User: The target is the swarming motility protein SwrAA from Bacillus, possibly just one domain of it: MSKRASALRKERFEDLFHQFKAVDQESNLSNTKIFIGIQQFCLYIANYTSIKEISSIDEQTVEEFFSYLIKEQKRLGVNLTDIKRTILAIQDFTNISSMNYLFDFSLNNTSLWTNLQSSSRF

The starting design is a 70-residue minibinder: MSREEKKEKAKRAYRKARRRYRRAKRRGRVSKRDEVLAQFYRQAYQFYDDGDYDKGEFLMEYLEDFLENN

This is the structural model for those sequences.
């Protein structure tokens, strides 16, 4: 029978994550925190975008993912350190320009960071 | 299986993964498996609790495959 939505998302997720594995020359995915972060990104892509290839990931995609993580931080059980680690890892796997401006906690970014907090997971 | 039954299954899986993670953390020996299960069963349950059964089902299937291979 048709299990279209969930089966298609699973296939897209697996295909994209395989592409990350294929370009992981430094074995970064052996680090559990990076592994989880990249899987979070692949889940986001499969759930909320039509992107199918690592080469189609651009700065806007990563900015939107960052915003998603900040907005859903409590529900996802991720802290600021996890978010930063994940964004930096995505930059290492792709040819996107530096996104360090996302991590500026200055007064000019106060609204972006007002809900940020470290949380104990589980 | 009904949607409510799938939600309860996800809730039980999340609680089990959370207990194992907390035990492993107290012992100072958190495995990759412990972290993955705790993180993503939490998300799966949240999707079901939000009524997004397609996303919840996808994530539960992934985690079952992850368990078989790890």
């Amino acid at each position: 029978m048709s299990k279209r939505a969930s089966a298609l998302r699973k296939e897209r997720f697996e295909d994209l994550f395989h592409q990350f594995k294929a370009v992981d020359q430094e074995s970064n995915l052996s680090n559990t925190k990076i592994f989880i972060g990249i899987q979070q990104f692949c889940l986001y892509i499969a759930n909320y975008t039509s992107i199918k290839e690592i080469s189609s990931i651009d700065e806007q995609t990563v900015e939107e993912f960052f915003s998603y993580l900040i907005k859903e931080q409590k529900r996802l059980g991720v802290n600021l350190t996890d978010i930063k680690r994940t964004i930096l890892a995505i930059q290492d796997f792709t040819n996107i320009s530096s996104m360090n401006y996302l991590f500026d906690f200055s007064l000019n970014n106060t609204s972006l960071w007002t809900n940020l907090q470290s949380s104990s997971r589980f | 299986m009904s949607r409510e039954e799938k939600k309860e299954k996800a809730k039980r899986a999340y609680r089990k993964a959370r207990r194992r993670y907390r035990r492993a953390k107290r012992r100072g020996r958190v495995s990759k498996r412990d972290e993955v299960l705790a993180q993503f069963y939490r998300q799966a349950y949240q999707f079901y609790d939000d009524g997004d059964y397609d996303k919840g089902e996808f994530l539960m299937e992934y985690l079952e495959d992850f368990l078989e291979n790890n």

How does it sit?

Expert: Binder helix 2 lies against target T32, F35, I36 and L43 and reaches K74 to L76. Helix 3 covers target S6, R9, K10, F13 and N47, while helix 1 touches target F122. All structures and outcomes here are model predictions, untested by experiment. Each variant builds on the baseline, the best design so far.

User: Binder F40, in helix 2, packs against target I36, Q39, Q40 and L43. Would F40->V strengthen the grip?

Expert: No, the predicted grip is far weaker, with no reliable placement on the target. Valine is probably too short to fill the ring's space.

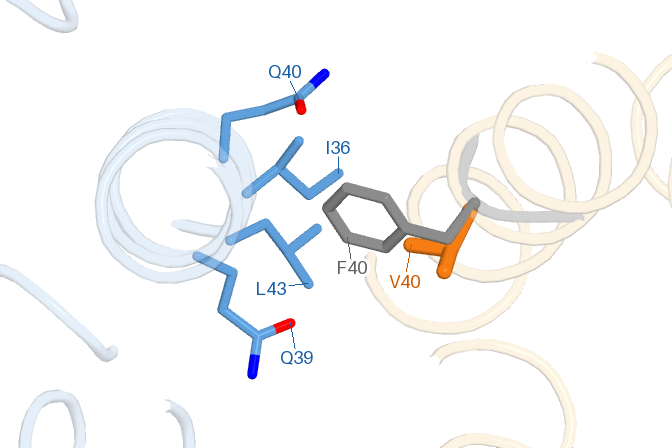
F40->V overlaid on the baseline pose near target I36, Q39, Q40 and L43, with the old side chain gray, the new one orange and target residues blue. The close-ups each come from a single predicted structure, whose polar contacts are dashed; only those that persist from model to model count as bonds in the text.

User: Binder K32 rests on target T32 and F35, A38 has no steady contact, and D54 in helix 3 touches target A5. Does K32->L + A38->F + D54->W make the association less stable?

Expert: Yes, far less stable in the model, which finds no convincing pose. The added bulk may not fit, but no single change can be blamed.

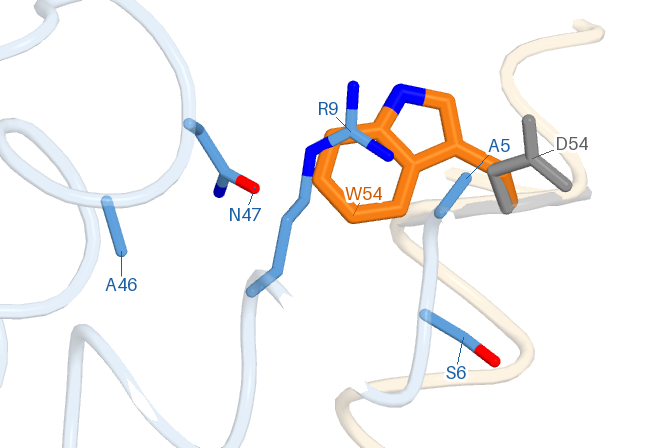
D54->W overlaid on the baseline pose near target A5, S6, R9 and N47.

User: Binder D50, in helix 2, forms a salt bridge with target R75. Tell me whether D50->A binds better or worse than the baseline.

Expert: Neither; predicted binding is about equal, so the baseline stays. Alanine loses the contact while binder Q46 settles against R75, suggesting this bridge is dispensable.

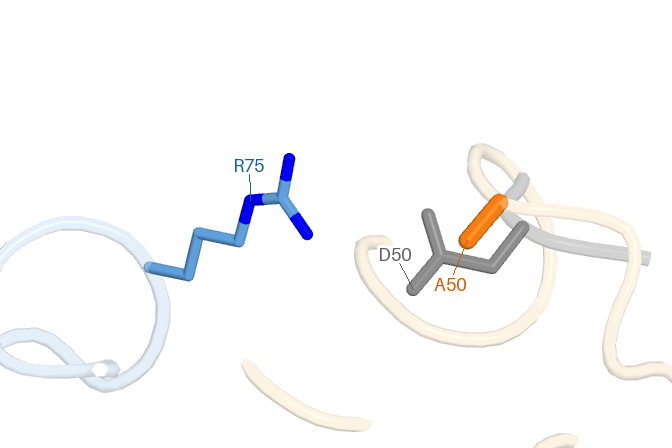
D50->A beside target R75.

User: Binder E57, in helix 3, lies against target S6. Would E57->F tighten the hold?

Expert: No, the predicted hold weakens. The ring only grazes S6, and binder E61 loses target K10. A large hydrophobe probably gains little at this polar spot.

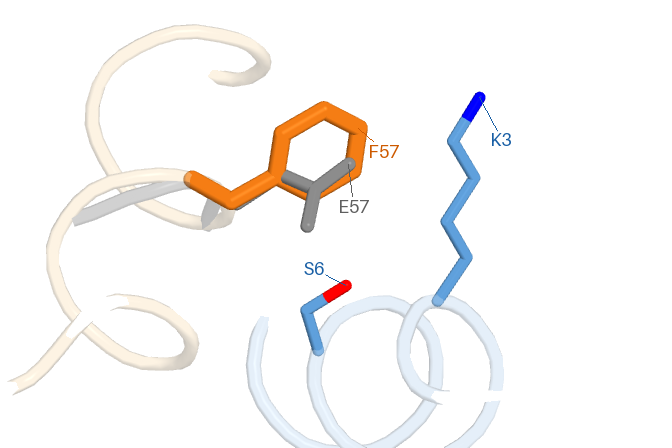
E57->F near target K3 and S6.

User: In helix 2, binder E35 touches target T32 and I36 and pairs with K33, while F47 brushes target N47 and Y48. Does E35->S + F47->L destabilize the complex?

Expert: Yes, the prediction is much worse and the pose uncertain. Serine cannot form the salt bridge, though the loss of the ring may also matter.

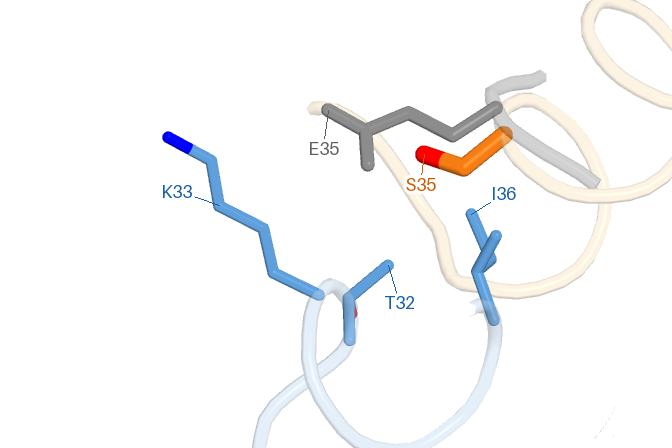
E35->S near target T32, K33 and I36.

User: Take that same binder E35 and the contact-free A38. Is E35->Y + A38->Q better or worse?

Expert: Far worse, as predicted, with no dependable pose. Losing the charge opposite target K33 is again a plausible cause, but it is not isolated.

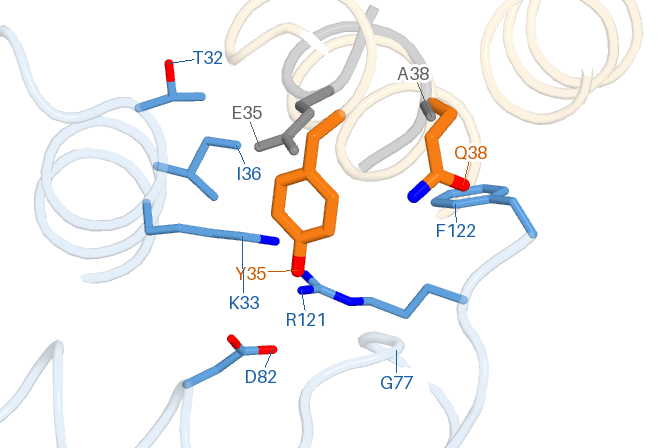
E35->Y + A38->Q overlaid on the baseline pose near target T32, K33, I36 and F122.

User: Binder R22 grazes target F122, Q43 hydrogen-bonds to target Q40 and touches L76, and K55 lies on target N47, Y48 and the like-charged R9. Would R22->Y + Q43->L + K55->L strengthen binding?

Expert: No, predicted binding falls sharply and the pose becomes unreliable. Leucine cannot make Q43's hydrogen bond, which is one possible explanation.

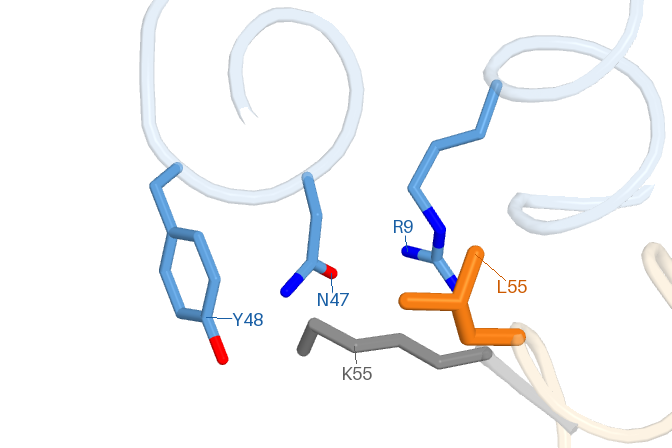
K55->L near target R9, N47 and Y48.

User: Binder V36, in helix 2, nestles against target F35 and I36. Does V36->I make the association less stable?

Expert: Yes, far less stable by prediction, with no clear docking position. That one extra carbon costs so much suggests a very tight fit.

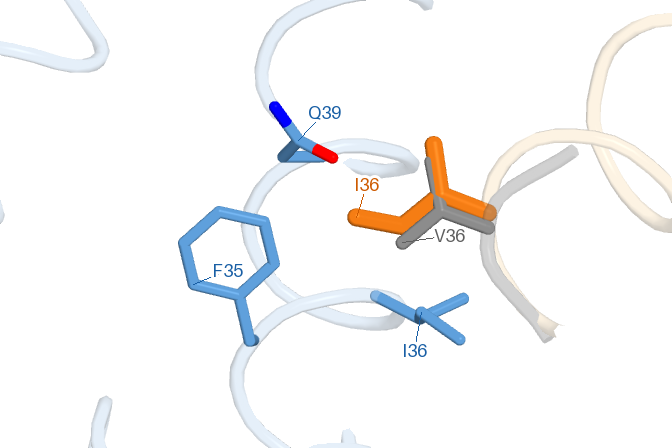
V36->I near target F35, I36 and Q39.

User: Back to binder K55 in helix 3, against target R9, N47 and Y48. Tell me how K55->R compares.

Expert: Predicted binding is about equal, and the baseline stands. Arginine keeps those contacts and adds a hydrogen bond to N47's backbone, but still puts a positive charge beside R9.

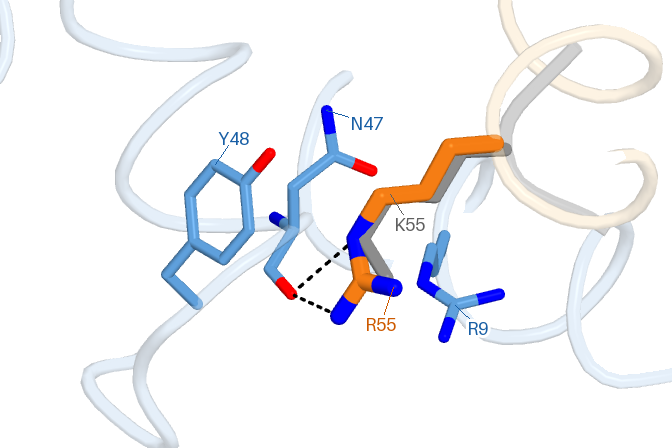
K55->R near target R9, N47 and Y48.

User: Binder R42, in helix 2, hydrogen-bonds to the backbone of target K74 and R75 and touches F122. R22 skims F122, and D50 pairs with R75. Would R22->M + R42->V + D50->Y improve the grip?

Expert: No, the modelled grip is weaker. Methionine and valine make no steady contact, and tyrosine hardly reaches R75. Since D50->A was tolerated, emptying position 42 is a reasonable suspect, though unproven.

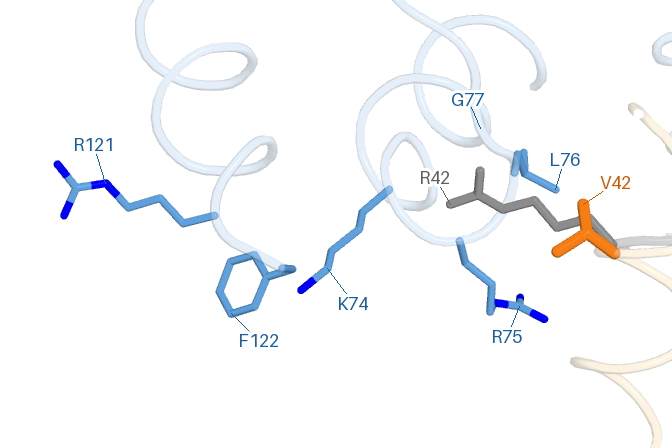
R42->V near target K74, R75, L76 and F122.

User: Binder Q39 hydrogen-bonds to the backbone of target L76, and R42 to that of K74 and R75. Does Q39->K + R42->F loosen the association?

Expert: No, the predicted association becomes more stable, and this is the new baseline. K39 touches target I36 and hydrogen-bonds to G77's backbone, while F42 lies on L76 and G77. Binder Q43 gains a bond to L76's backbone, and Q46 and F47 contact R75. The pair seems to seat helix 2 better, though the credit cannot be divided.

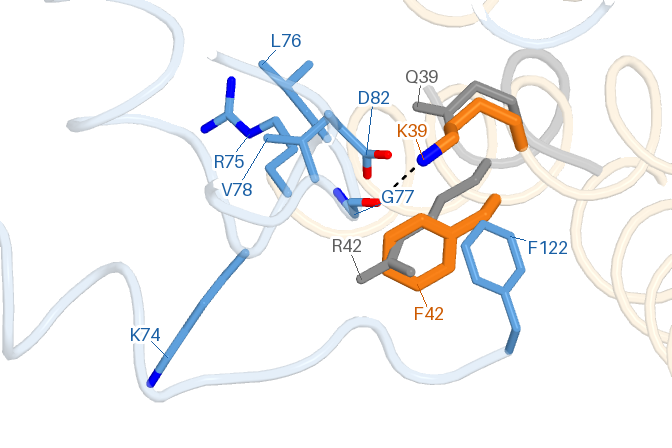
Q39->K + R42->F near target R75, L76, G77 and D82.

User: Binder K55 now rests on target N47 and Y48. Is K55->L alone better or worse?

Expert: Better, by prediction, so it is carried forward. Leucine packs against N47, and binder D52 gains a salt bridge with target R75. An uncharged side chain may suit this spot between target R9 and R75 better than lysine or arginine. Its earlier failure came with other changes, on another baseline.

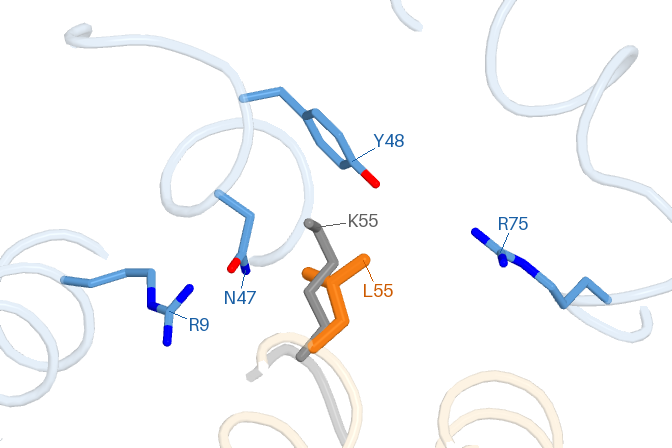
K55->L near target R9, N47, Y48 and R75.

User: Binder K32 lies on target T32 and F35, and loop residue D52 pairs with target R75. Would K32->L + D52->Q strengthen the hold?

Expert: No, the predicted hold is much weaker. Leucine keeps the packing, but glutamine scarcely meets R75. The lost salt bridge may be responsible, although K32->L appeared in an earlier poor variant too.

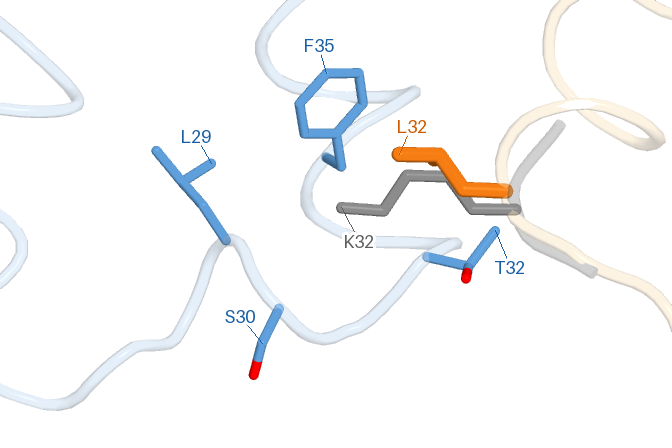
K32->L near target L29, S30, T32 and F35.

User: Binder Q43 bonds to target Q40 and L76, D54 now pairs with target R9, and F58 covers target R9, K10, L43 and N47. Does Q43->S + D54->E + F58->D destabilize binding?

Expert: Yes, severely in the model, leaving no trustworthy pose. Aspartate cannot replace the ring's broad packing, and serine probably falls short of Q43's partners.

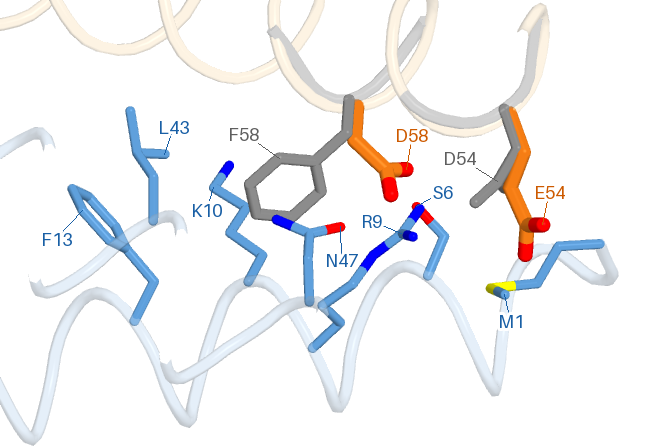
D54->E + F58->D overlaid on the baseline pose near target R9, K10, L43 and N47.

User: Binder F42 sits on target L76 and G77, and D52 pairs with R75. Tell me whether F42->M + D52->P is better or worse.

Expert: Much worse, as computed, with the placement in doubt. Methionine lacks the flat ring, and proline removes the charge and may distort the loop; either could matter.

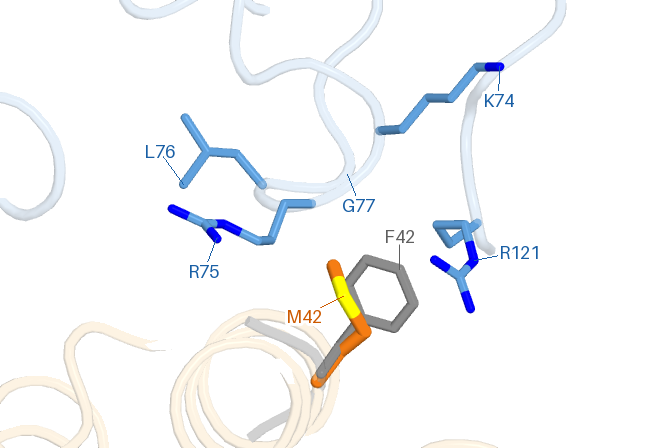
F42->M near target R75, L76 and G77.

User: Binder E35 pairs with target K33, Q43 bonds to target Q40 and L76, and Y62 in helix 3 touches target F13 and hydrogen-bonds to Q39. Would E35->I + Q43->E + Y62->I strengthen binding?

Expert: No, predicted binding is far weaker, without a settled pose. Isoleucine forfeits E35's salt bridge, and glutamate cannot donate a hydrogen bond to L76's backbone, but the effects are entangled.

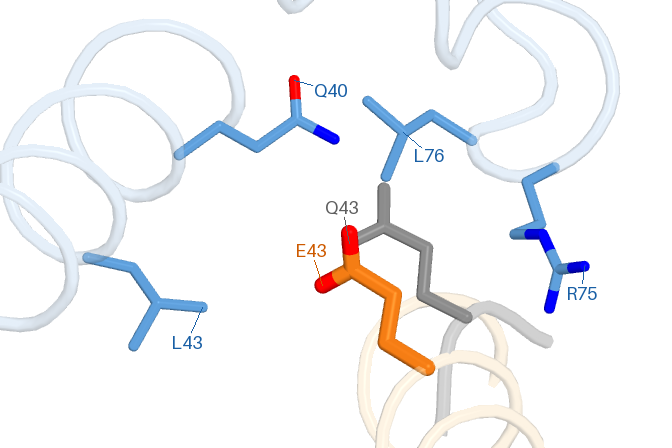
Q43->E near target Q40, L43, R75 and L76.

User: Binder F47 rests on target R75, and D65 in helix 3 pairs with target K10, close to the like-charged E14. Does F47->L + D65->N make the complex less stable?

Expert: Yes, much less stable in the prediction, and no pose is convincing. Both the ring against arginine and the salt bridge are given up, so the cause is unresolved.

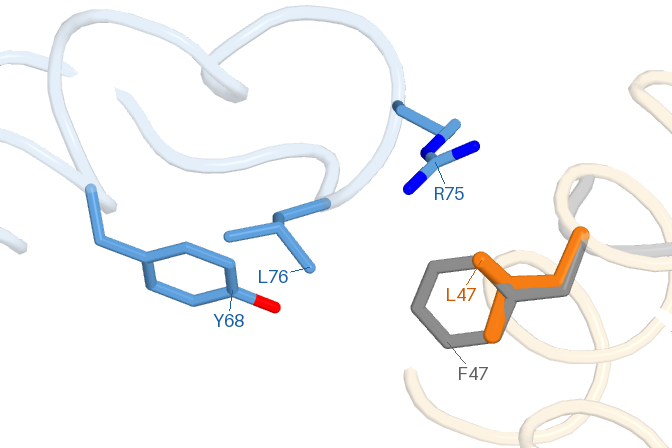
F47->L overlaid on the baseline pose near target Y68, R75 and L76.

User: Binder K32 touches target T32 and F35, Q46 touches target R75, and Y62 meets target F13 and Q39. Is K32->R + Q46->K + Y62->I better or worse?

Expert: Better in the model, and it becomes the baseline. R32 keeps the packing and adds hydrogen bonds to target T32 and the backbone of L29 and S30. K46 stays on R75, and I62 keeps F13 but loses Q39. Arginine's new bonds are a plausible source of the gain, though no variant isolates them.

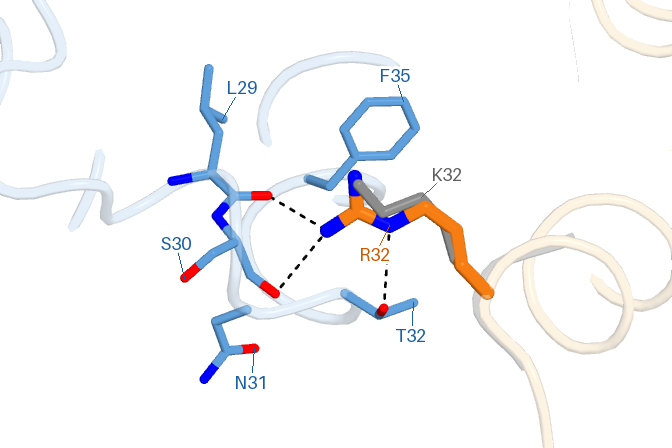
K32->R near target L29, S30, T32 and F35.

User: Binder L55 packs against target N47, and F58 against target R9, K10, L43 and N47. Would L55->V + F58->Y strengthen the grip?

Expert: No, the predicted grip is far weaker. Valine only skims R9 and N47. Tyrosine gains F13 and a hydrogen bond to L43's backbone but leaves N47, and binder D54 loses its bridge to R9. Helix 3 may be seated less well.

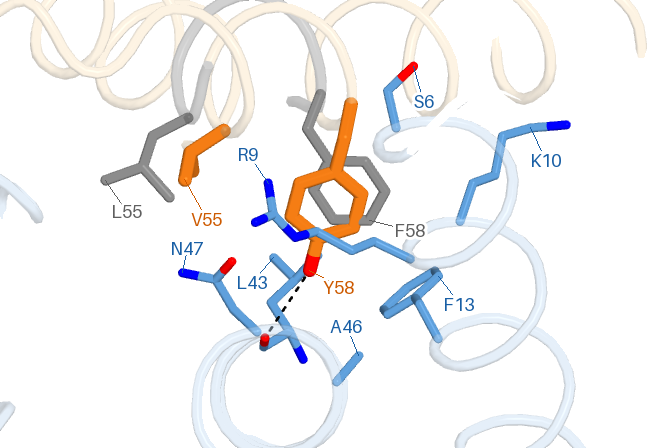
L55->V + F58->Y near target R9, F13, L43 and N47.

User: Which design is best overall?

Expert: The one carrying K32->R + Q39->K + R42->F + Q46->K + K55->L + Y62->I, predicted to bind far better than the start, with a confidently modelled interface: MSREEKKEKAKRAYRKARRRYRRAKRRGRVSRRDEVLAKFYFQAYKFYDDGDYDLGEFLMEILEDFLENN

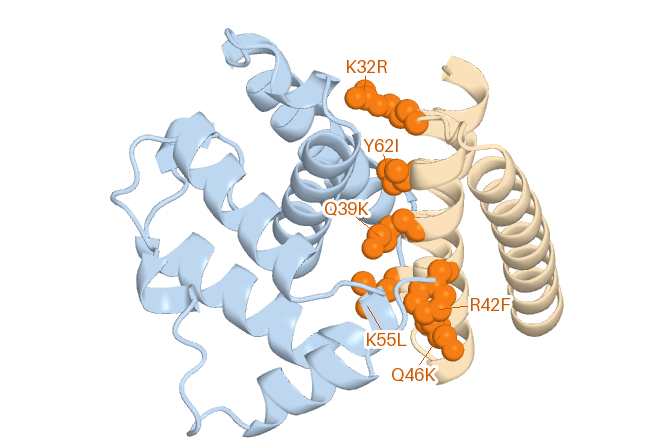
The final complex, with the target pale blue, the binder pale orange and the changed side chains as orange spheres.

User: What does this target want from a binder?

Expert: The predictions favor a closely fitted hydrophobic center: binder V36 and F40 against target F35, I36 and L43, and leucine at 55 against target N47. These have the clearest evidence, from single changes.

With less certainty, they favor rings at binder 42 and 47 along target R75 to G77, and F58 over target L43. They also favor hydrogen-bond donors: binder R32 toward target L29, S30 and T32, Q43 toward target Q40 and L76, and K39 toward target G77, where it also pairs with D82 in the final model. Acidic binder residues 35, 52, 54 and 65 meet target K33, R75, R9 and K10 respectively, while D50 appears optional.

The predictions argue against enlarging V36, shrinking F40 or placing a bulky hydrophobe at 57, and, more tentatively, against replacing Q43 or removing the charges at 35 and 52.